# Nanobody variants against a Methylobacterium STAS/SEC14 domain protein

How does a binder cover a surface where carboxylates, which are costly to strip of water, lie beside leucines, which favor burial? The STAS/SEC14 domain-containing protein from Methylobacterium poses this problem across a helix, the loop leading into it, and nearby strands.

Target sequence: MTLSLQPVRIRTESSDEEGRLVLAEGILVAILVRLSSDHGAEAGCWFLEVGFGRLGSPRPAPFLDLAEALTWIAAQDVPSTG

Starting nanobody: DVQLVESGGGLVQAGGSLRLSCAASGFTFRDHTMYWGRQAPGKGREWVSGINRDDNRAYYASSVKGRFTISRDNAKNTLYLQMNNLKPEDTALYYCATPDFDDDTDGIVADYWGQGTQVTVSS

A model of the two together, with the target as the first chain:
């Protein structure tokens, strides 16, 4: 499965505005948001704002970087396991 | 230049164990999420296991969970994969990898990976 990232700006209830759409071969599977300085120790981490399908629950703790987020997505066995 | 050099592969009977190592250089190893992948003959690459930079969260493909353990030693710039209860289906070229991006990366995610180490599991 090939994952790609598309930068976006996201309106949240905090000052978190930087985001990424995560696409699996062109299909949107997740939306990540970068946590702002309002989040203290988690500032700069990436939060799963929306996960589609199997990614929708349960919500993971914020990821240290995009590489970890994509590794987690790969581990969820998303596209083909029923 | 990023270099990843895998070792520890070999021939082992089903039910056996191997420990793979990946020596990393050319980048700040402790700042990177790392992962193992594998490629069986005539098949595409399969993601196997990953570990975050802080060594506090590890991830596994369902086919290896409970049998394989990923670890890292940031002082030695080395990634490990302990493989237990090996099956013939685990036969593959195993490689370590790190994504080639930072937080500003867009487009298709590119990876650096090593040449790999062969693991062959006989019946």
């Amino acid at each position: 499965m090939t994952l790609s990232l598309q930068p976006v700006r996201i309106r949240t209830e905090s000052s978190d505005e930087e985001g990424r759409l995560v696409l699996a071969e062109g299909i949107l599977v997740a939306i990540l948001v970068r946590l702002s300085s309002d989040h203290g120790a988690e500032a700069g981490c990436w939060f799963l704002e929306v996960g589609f399908g199997r990614l929708g629950s349960p919500r993971p703790a914020p990821f240290l970087d995009l590489a970890e987020a994509l590794t987690w997505i790969a581990a969820q066995d998303v596209p083909s396991t029923g | 230049d990023v270099q990843l050099v895998e070792s520890g592969g070999g021939l082992v009977q089903a039910g056996g164990s191997l420990r793979l190592s990946c020596a990393a250089s050319g980048f700040t190893f402790r700042d990177h999420t790392m992962y193992w992948g594998r490629q069986a003959p005539g098949k595409g690459r399969e993601w196997v296991s990953g570990i975050n930079r802080d060594d506090n969260r590890a991830y596994y493909a369902s086919s290896v969970k409970g049998r394989f353990t990923i670890s890292r030693d940031n002082a030695k710039n080395t990634l490990y994969l302990q493989m237990n209860n090996l099956k013939p289906e685990d036969t593959a070229l195993y490689y370590c990898a790190t994504p080639d991006f930072d937080d500003d990366t867009d487009g298709i995610v590119a990876d650096y990976w090593g040449q790999g180490t062969q693991v062959t599991v006989s019946s």

All structures and outcomes here are computed, and none has been checked by experiment. Numbering is sequential along each chain and follows no antibody scheme. Every change is in the nanobody, and each mutant is compared with the parent sequence, the best design up to that point.

1. Does F101→I give the target a stronger partner than the starting nanobody? Yes, a stronger one is predicted. In CDR3, both side chains rest against target helix residues L66, A67 and L70. Since the partners are the same, the gain may come from a branched aliphatic group fitting this patch better than a broad ring. I101 is carried forward.

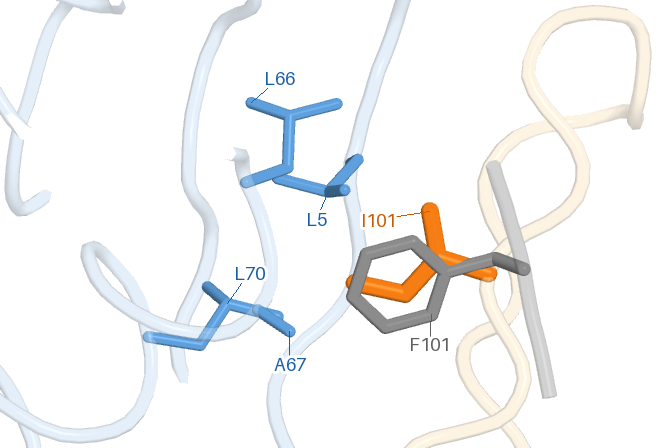
F101→I, with the old side chain in gray, the new one in orange, and target L5, L66, A67 and L70 in blue. These views use one predicted model apiece and draw its polar contacts as dashes; the description keeps to bonds found in a majority of the models.

2. Is G107→T affinity-enhancing, affinity-reducing or affinity-neutral? Affinity-reducing, by prediction. G107 in CDR3 forms a backbone-to-backbone hydrogen bond with target strand residue L5, whereas threonine only grazes it. Having no side chain probably lets glycine bring the two backbones together.

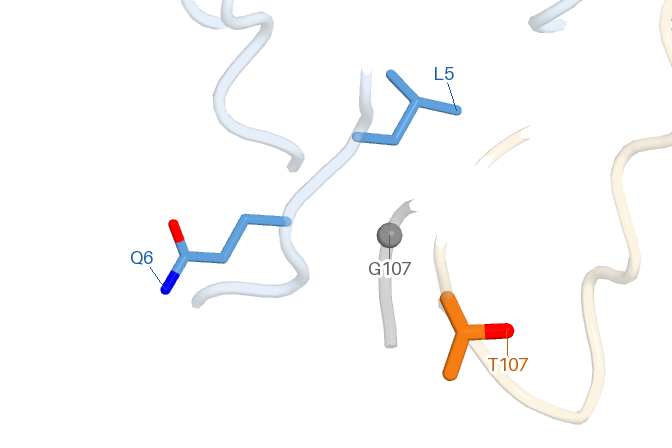
G107→T beside target L5 and Q6.

3. Is binding preserved in the R57→F mutant? No, predicted binding is greatly reduced. R57 in CDR2 forms a salt bridge with target E68 and a hydrogen bond to the backbone of target P62. Phenylalanine can supply neither, which may be why the mutant has no reliable placement on the target.

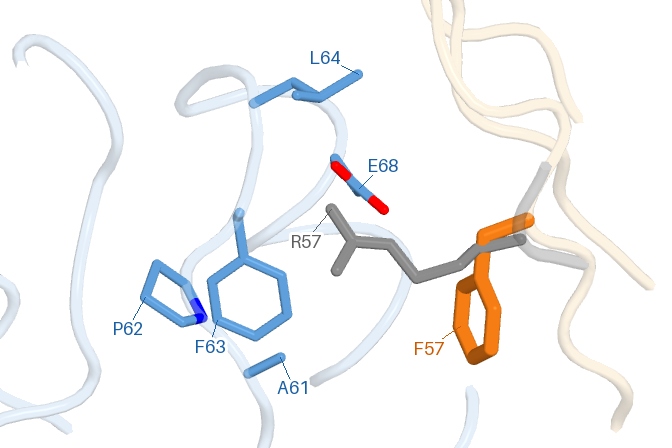
R57→F overlaid on the parent's pose, near target A61, P62 and E68.

4. R53→E + Y59→T + G107→I: keep or toss? Toss; computed binding worsens sharply, and the binding arrangement becomes uncertain. In the parent sequence, CDR2's R53 lies against target L64 and pairs with target D65, while Y59 hydrogen-bonds to target E68 and covers target T71 and W72. Glutamate could repel the aspartate, threonine lacks tyrosine's reach, and isoleucine may crowd the backbone at 107. Their separate costs are unknown.

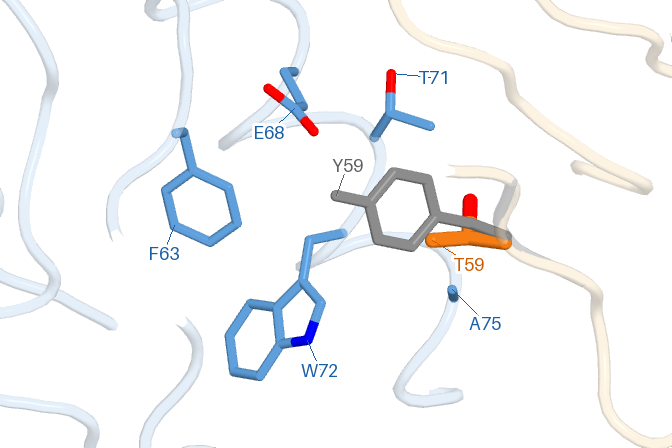
Y59→T overlaid on the parent's pose, near target E68, T71 and W72.

5. Would D31→M + N52→Y + D103→T make a stronger partner than the parent sequence? No, a far weaker one is expected. D31 in CDR1 only brushes target D65, but N52 in CDR2 hydrogen-bonds to target E68, and the backbone of D103 in CDR3 bonds to target R20. The mutant yields no trustworthy complex, and the loss cannot be assigned to one change.

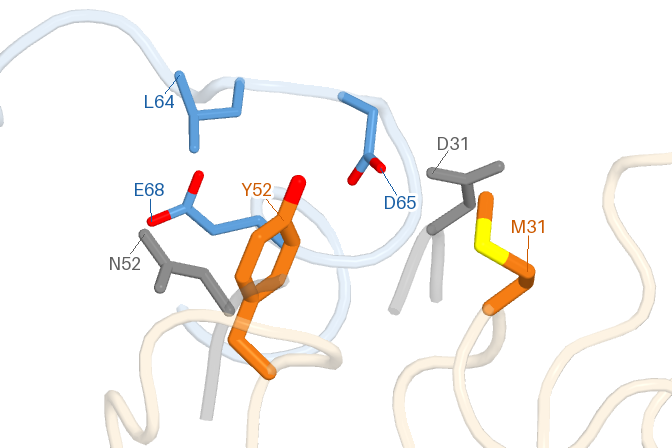
N52→Y and D31→M with target L64, D65 and E68.

6. How should the effect of N52→R on affinity be classed? As strongly reducing, in the prediction. Arginine might seem a natural match for target E68, yet the nanobody no longer settles into a credible position. Asparagine's short amide probably meets that carboxylate at a distance and angle that arginine cannot reproduce.

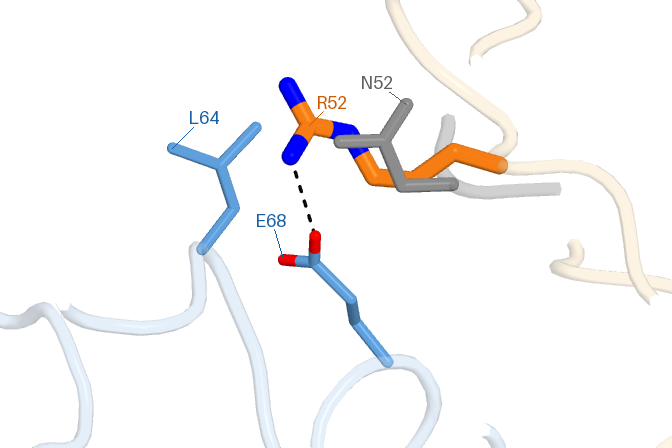
N52→R beside target L64 and E68.

7. Does binding survive I108→D? It is predicted to be preserved and improved. Isoleucine at this CDR3 position hardly reaches target L5, whereas aspartate lies against target T2. A polar group may be better suited near the target's N-terminus, although this contact alone does not establish why. D108 joins the parent sequence.

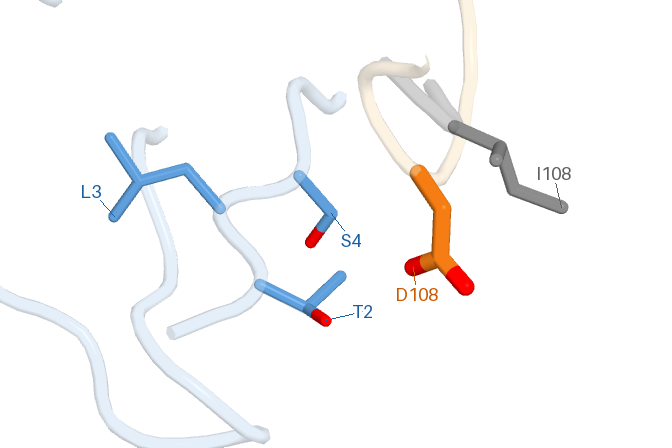
I108→D with target T2, L3 and S4.

8. For binding, is T33→Y one to keep or toss? Toss; modelled binding is much worse. T33 in CDR1 sits directly against target helix residues A67 and T71. With tyrosine there is no dependable fit, suggesting that the space is too tight for an aromatic ring.

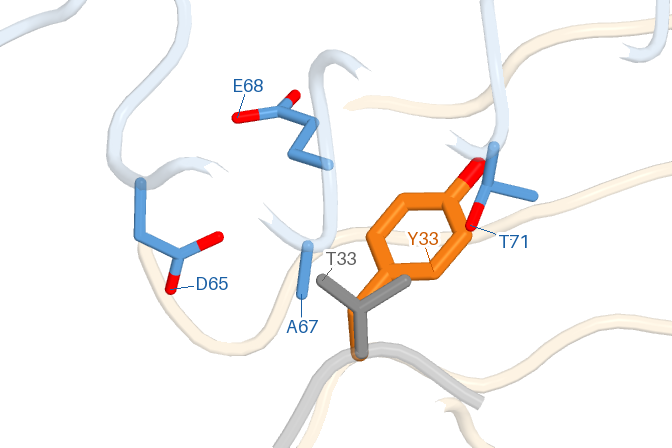
T33→Y with target D65, A67, E68 and T71.

9. Does the target gain a stronger partner from D102→L + D103→E + D108→L? No, a weaker one is computed. In CDR3, position 102 loses its faint touch on target L66, and position 103 loses both a backbone hydrogen bond to target R20 and a salt bridge with target R34. L108 merely skims target L5, where D108 meets target T2. The nanobody's T105 and V109 also let go of target L5 and L3, respectively, so the changes together appear to disturb much of the loop.

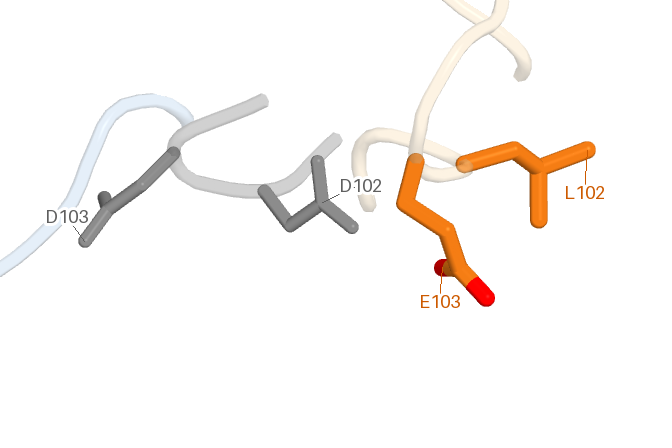
D103→E and D102→L, with the parent laid onto the mutant's pose and no target residue close enough to draw.

10. Does N52→D enhance affinity, reduce it or leave it alone? It reduces predicted affinity severely, leaving no convincing bound arrangement. Aspartate is about the size of asparagine, but it replaces a hydrogen-bond donor with a negative charge beside target E68. Repulsion and the missing bond are the likely causes.

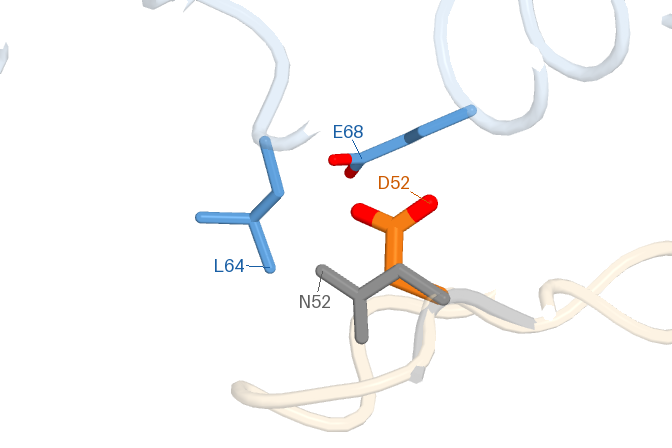
N52→D overlaid on the parent's pose, near target L64 and E68.

11. Is binding maintained with I101→V? Yes, it is essentially preserved in the prediction. Valine still reaches target L66, A67 and L70, and the nanobody's T33 gains a hydrogen bond to the backbone of target E68. Isoleucine's extra carbon seems dispensable, but with no clear gain the parent sequence retains I101.

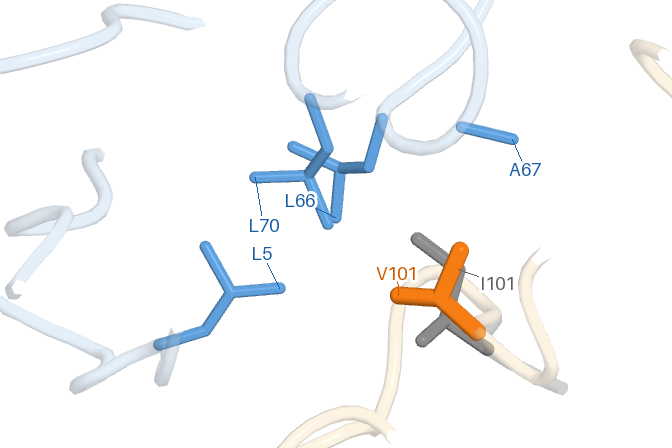
I101→V with target L5, L66, A67 and L70.

12. D54→L + D55→G + I101→V: keep or toss? Keep; predicted binding improves. In CDR2, leucine replaces a carboxylate against target L64, a plausible hydrophobic match, and the nanobody's N52 now touches that residue too. Position 55 has no consistent target contact before or after, and V101 keeps the same helix partners. Because I101→V alone is neutral, the CDR2 pair probably contributes, though its two members cannot be separated. All three changes are carried forward.

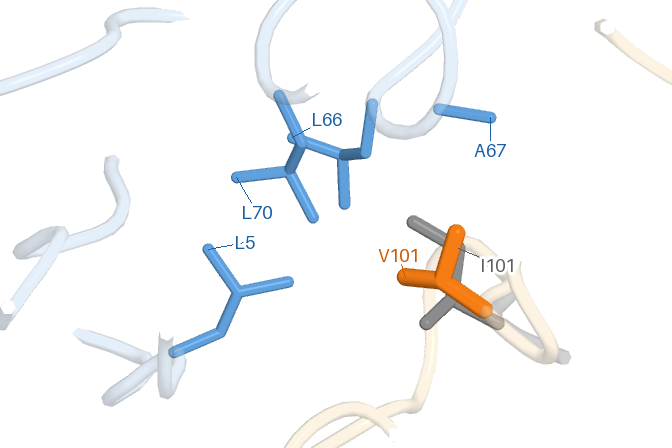
I101→V in the triple mutant, with target L5, L66, A67 and L70.

13. Is R53→Y + Y59→N + V101→I a stronger partner than the parent sequence? No, it is modelled as far weaker, and its position on the target is unresolved. Tyrosine cannot replace R53's salt bridge to target D65, and asparagine is probably too short to span target E68 and W72 as Y59 does. Isoleucine and valine behave alike at 101 in mutant 11, so suspicion falls on the CDR2 changes.

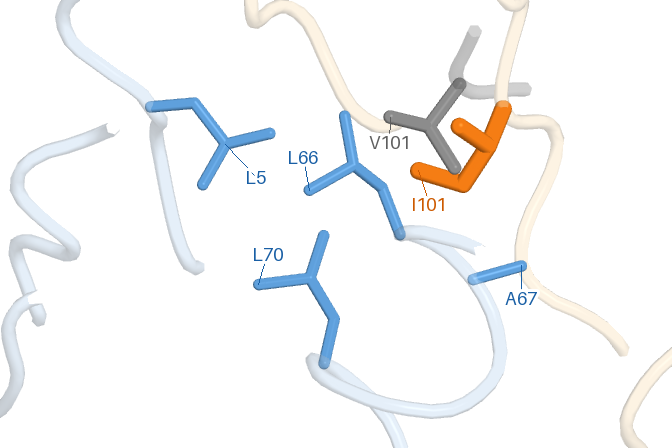
V101→I with target L5, L66, A67 and L70.

14. Which describes G107→L: affinity-enhancing, reducing or neutral? Reducing, as computed. Leucine finds target L70, but the backbone bond to target L5 disappears and the nanobody shifts. Its S62 gains a hydrogen bond to target D77, and its D108 one to the backbone of target M1. Meanwhile T33 leaves target T71, and D103 leaves target R20 and R34. As with threonine, a side chain here seems to obstruct the close backbone approach.

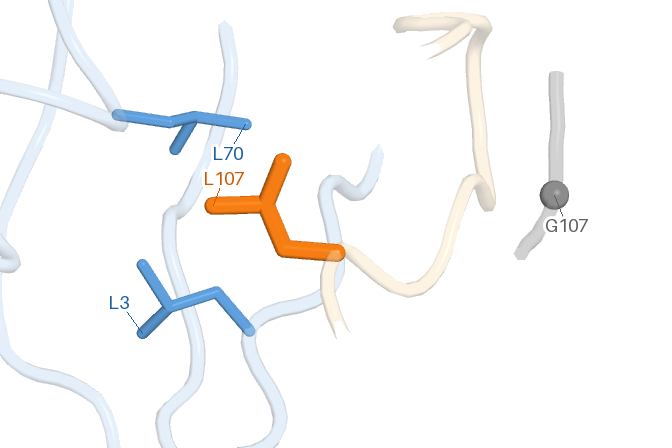
G107→L near target L3 and L70, with the parent laid onto the mutant's pose.

15. Is binding preserved with N52→Y alone? No, it is expected to fall. Tyrosine still touches target L64 and E68 but loses the hydrogen bond to the latter. The nanobody's R53 and L54 come away from target L64 as R57 moves against it, and T33 loses target T71. Together with the arginine and aspartate mutants, this suggests that position 52 needs a compact, neutral donor.

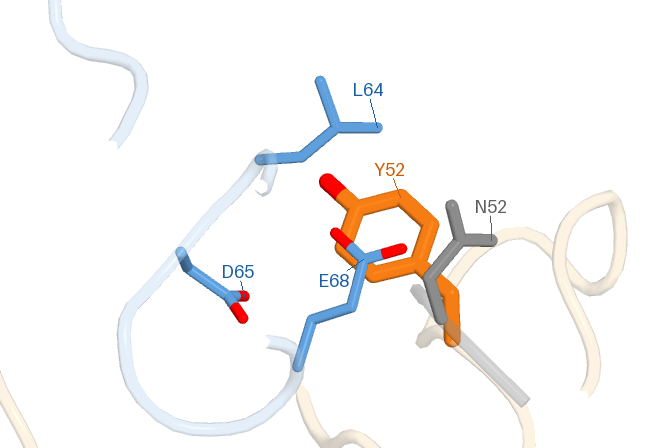
N52→Y with target L64, D65 and E68.

16. Should R53→H + Y59→M + D106→V be kept or tossed? Tossed; modelled binding worsens. H53 stays against target L64 but offers target D65 a hydrogen bond in place of a salt bridge. M59 lies on target T71 and W72 without bonding to target E68. In CDR3, V106 meets target P7 just as aspartate does. The altered contacts with the two acids are the likeliest cost, though neither change is tested alone.

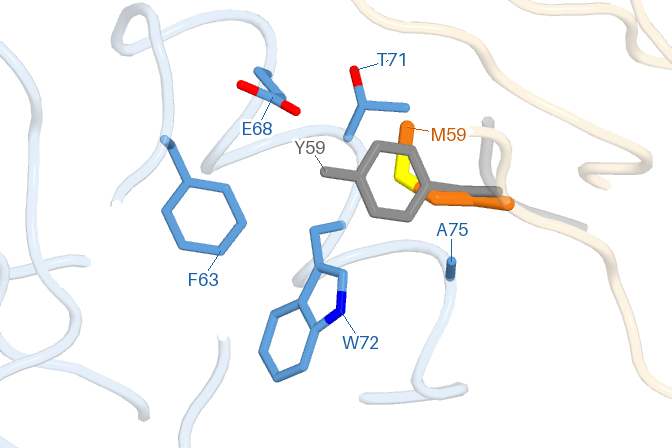
Y59→M with target E68, T71 and W72.

17. Does R57→F make a stronger partner of the current parent sequence? No, a weaker one is predicted. Here R57 bonds to the backbones of target A61 and P62 and pairs with target E68, while phenylalanine scarcely reaches that glutamate. The penalty is milder than in mutant 3, but both backgrounds point to a need for arginine's charge and hydrogen-bond donors.

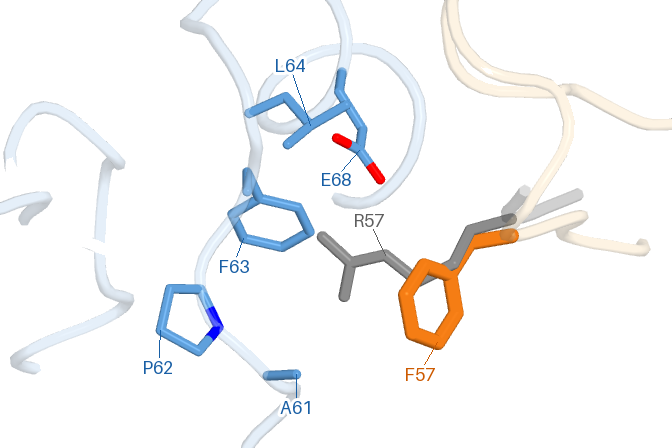
R57→F with target A61, P62 and E68.

18. How does N56→D + T105→E + V109→I rate: enhancing, reducing or neutral? Reducing, for predicted affinity. Position 56 in CDR2 has no lasting target contact either way. In CDR3, E105 trades packing against target L5 for glancing contacts with target L5, R20 and L66. I109 keeps the backbone bond to target L3 but no longer nestles against it, and V101 loses target L70. D103 gains contacts with target R34 and W46, which apparently do not offset the looser hydrophobic packing. No single change can be blamed.

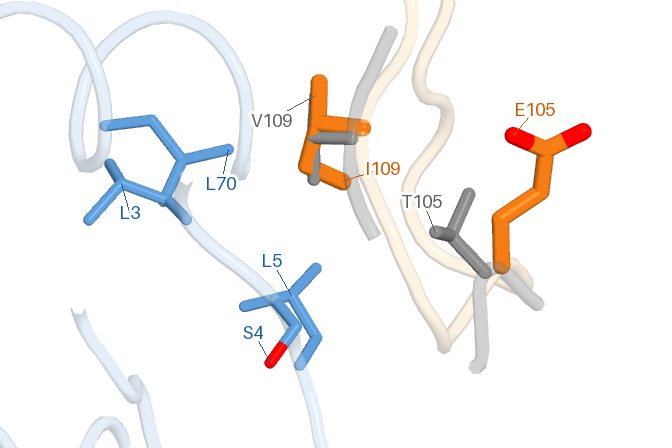
V109→I and T105→E with target L3, S4, L5 and L70.

19. Does the L54→V mutant retain binding? Yes, computed binding is essentially unchanged. Both side chains lean on target L64, suggesting that this contact tolerates some variation in aliphatic size. L54 stays in the parent sequence.

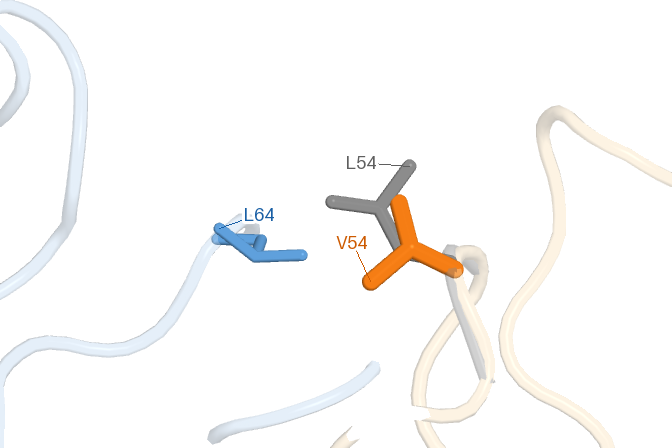
L54→V beside target L64.

The best design overall is mutant 12, which differs from the start by D54→L + D55→G + F101→V + I108→D. It is predicted to bind far better than the starting nanobody, with moderate confidence in the modelled interface.

Final sequence: DVQLVESGGGLVQAGGSLRLSCAASGFTFRDHTMYWGRQAPGKGREWVSGINRLGNRAYYASSVKGRFTISRDNAKNTLYLQMNNLKPEDTALYYCATPDVDDDTDGDVADYWGQGTQVTVSS

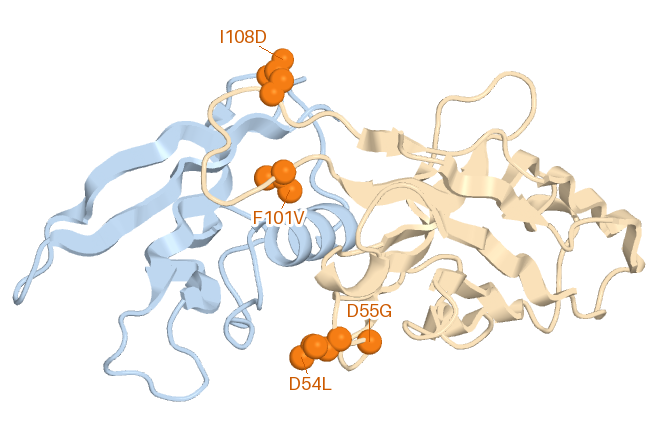
The whole final complex, with the target in pale blue, the nanobody in pale orange, and side chains that differ from the start as orange spheres.

The predictions favor a binder that meets the target's acids with well-placed polar groups. Target E68 takes a short neutral amide from N52, a positive charge from R57 and a hydroxyl from Y59, while target D65 pairs with R53. Around them, the favored nanobody has a small T33 against the helix, framework W47 over target T71, A74 and A75, leucine or valine at 54 against target L64, and valine or isoleucine at 101 against target L66, A67 and L70.

Along the strands, the predictions favor backbone bonds from G107 and V109 to target L5 and L3, with D103 at target R20 and R34 and D108 beside target T2. They argue against aromatic rings at nanobody positions 33, 57 and 101, charge or bulk at 52, and an added side chain at 107.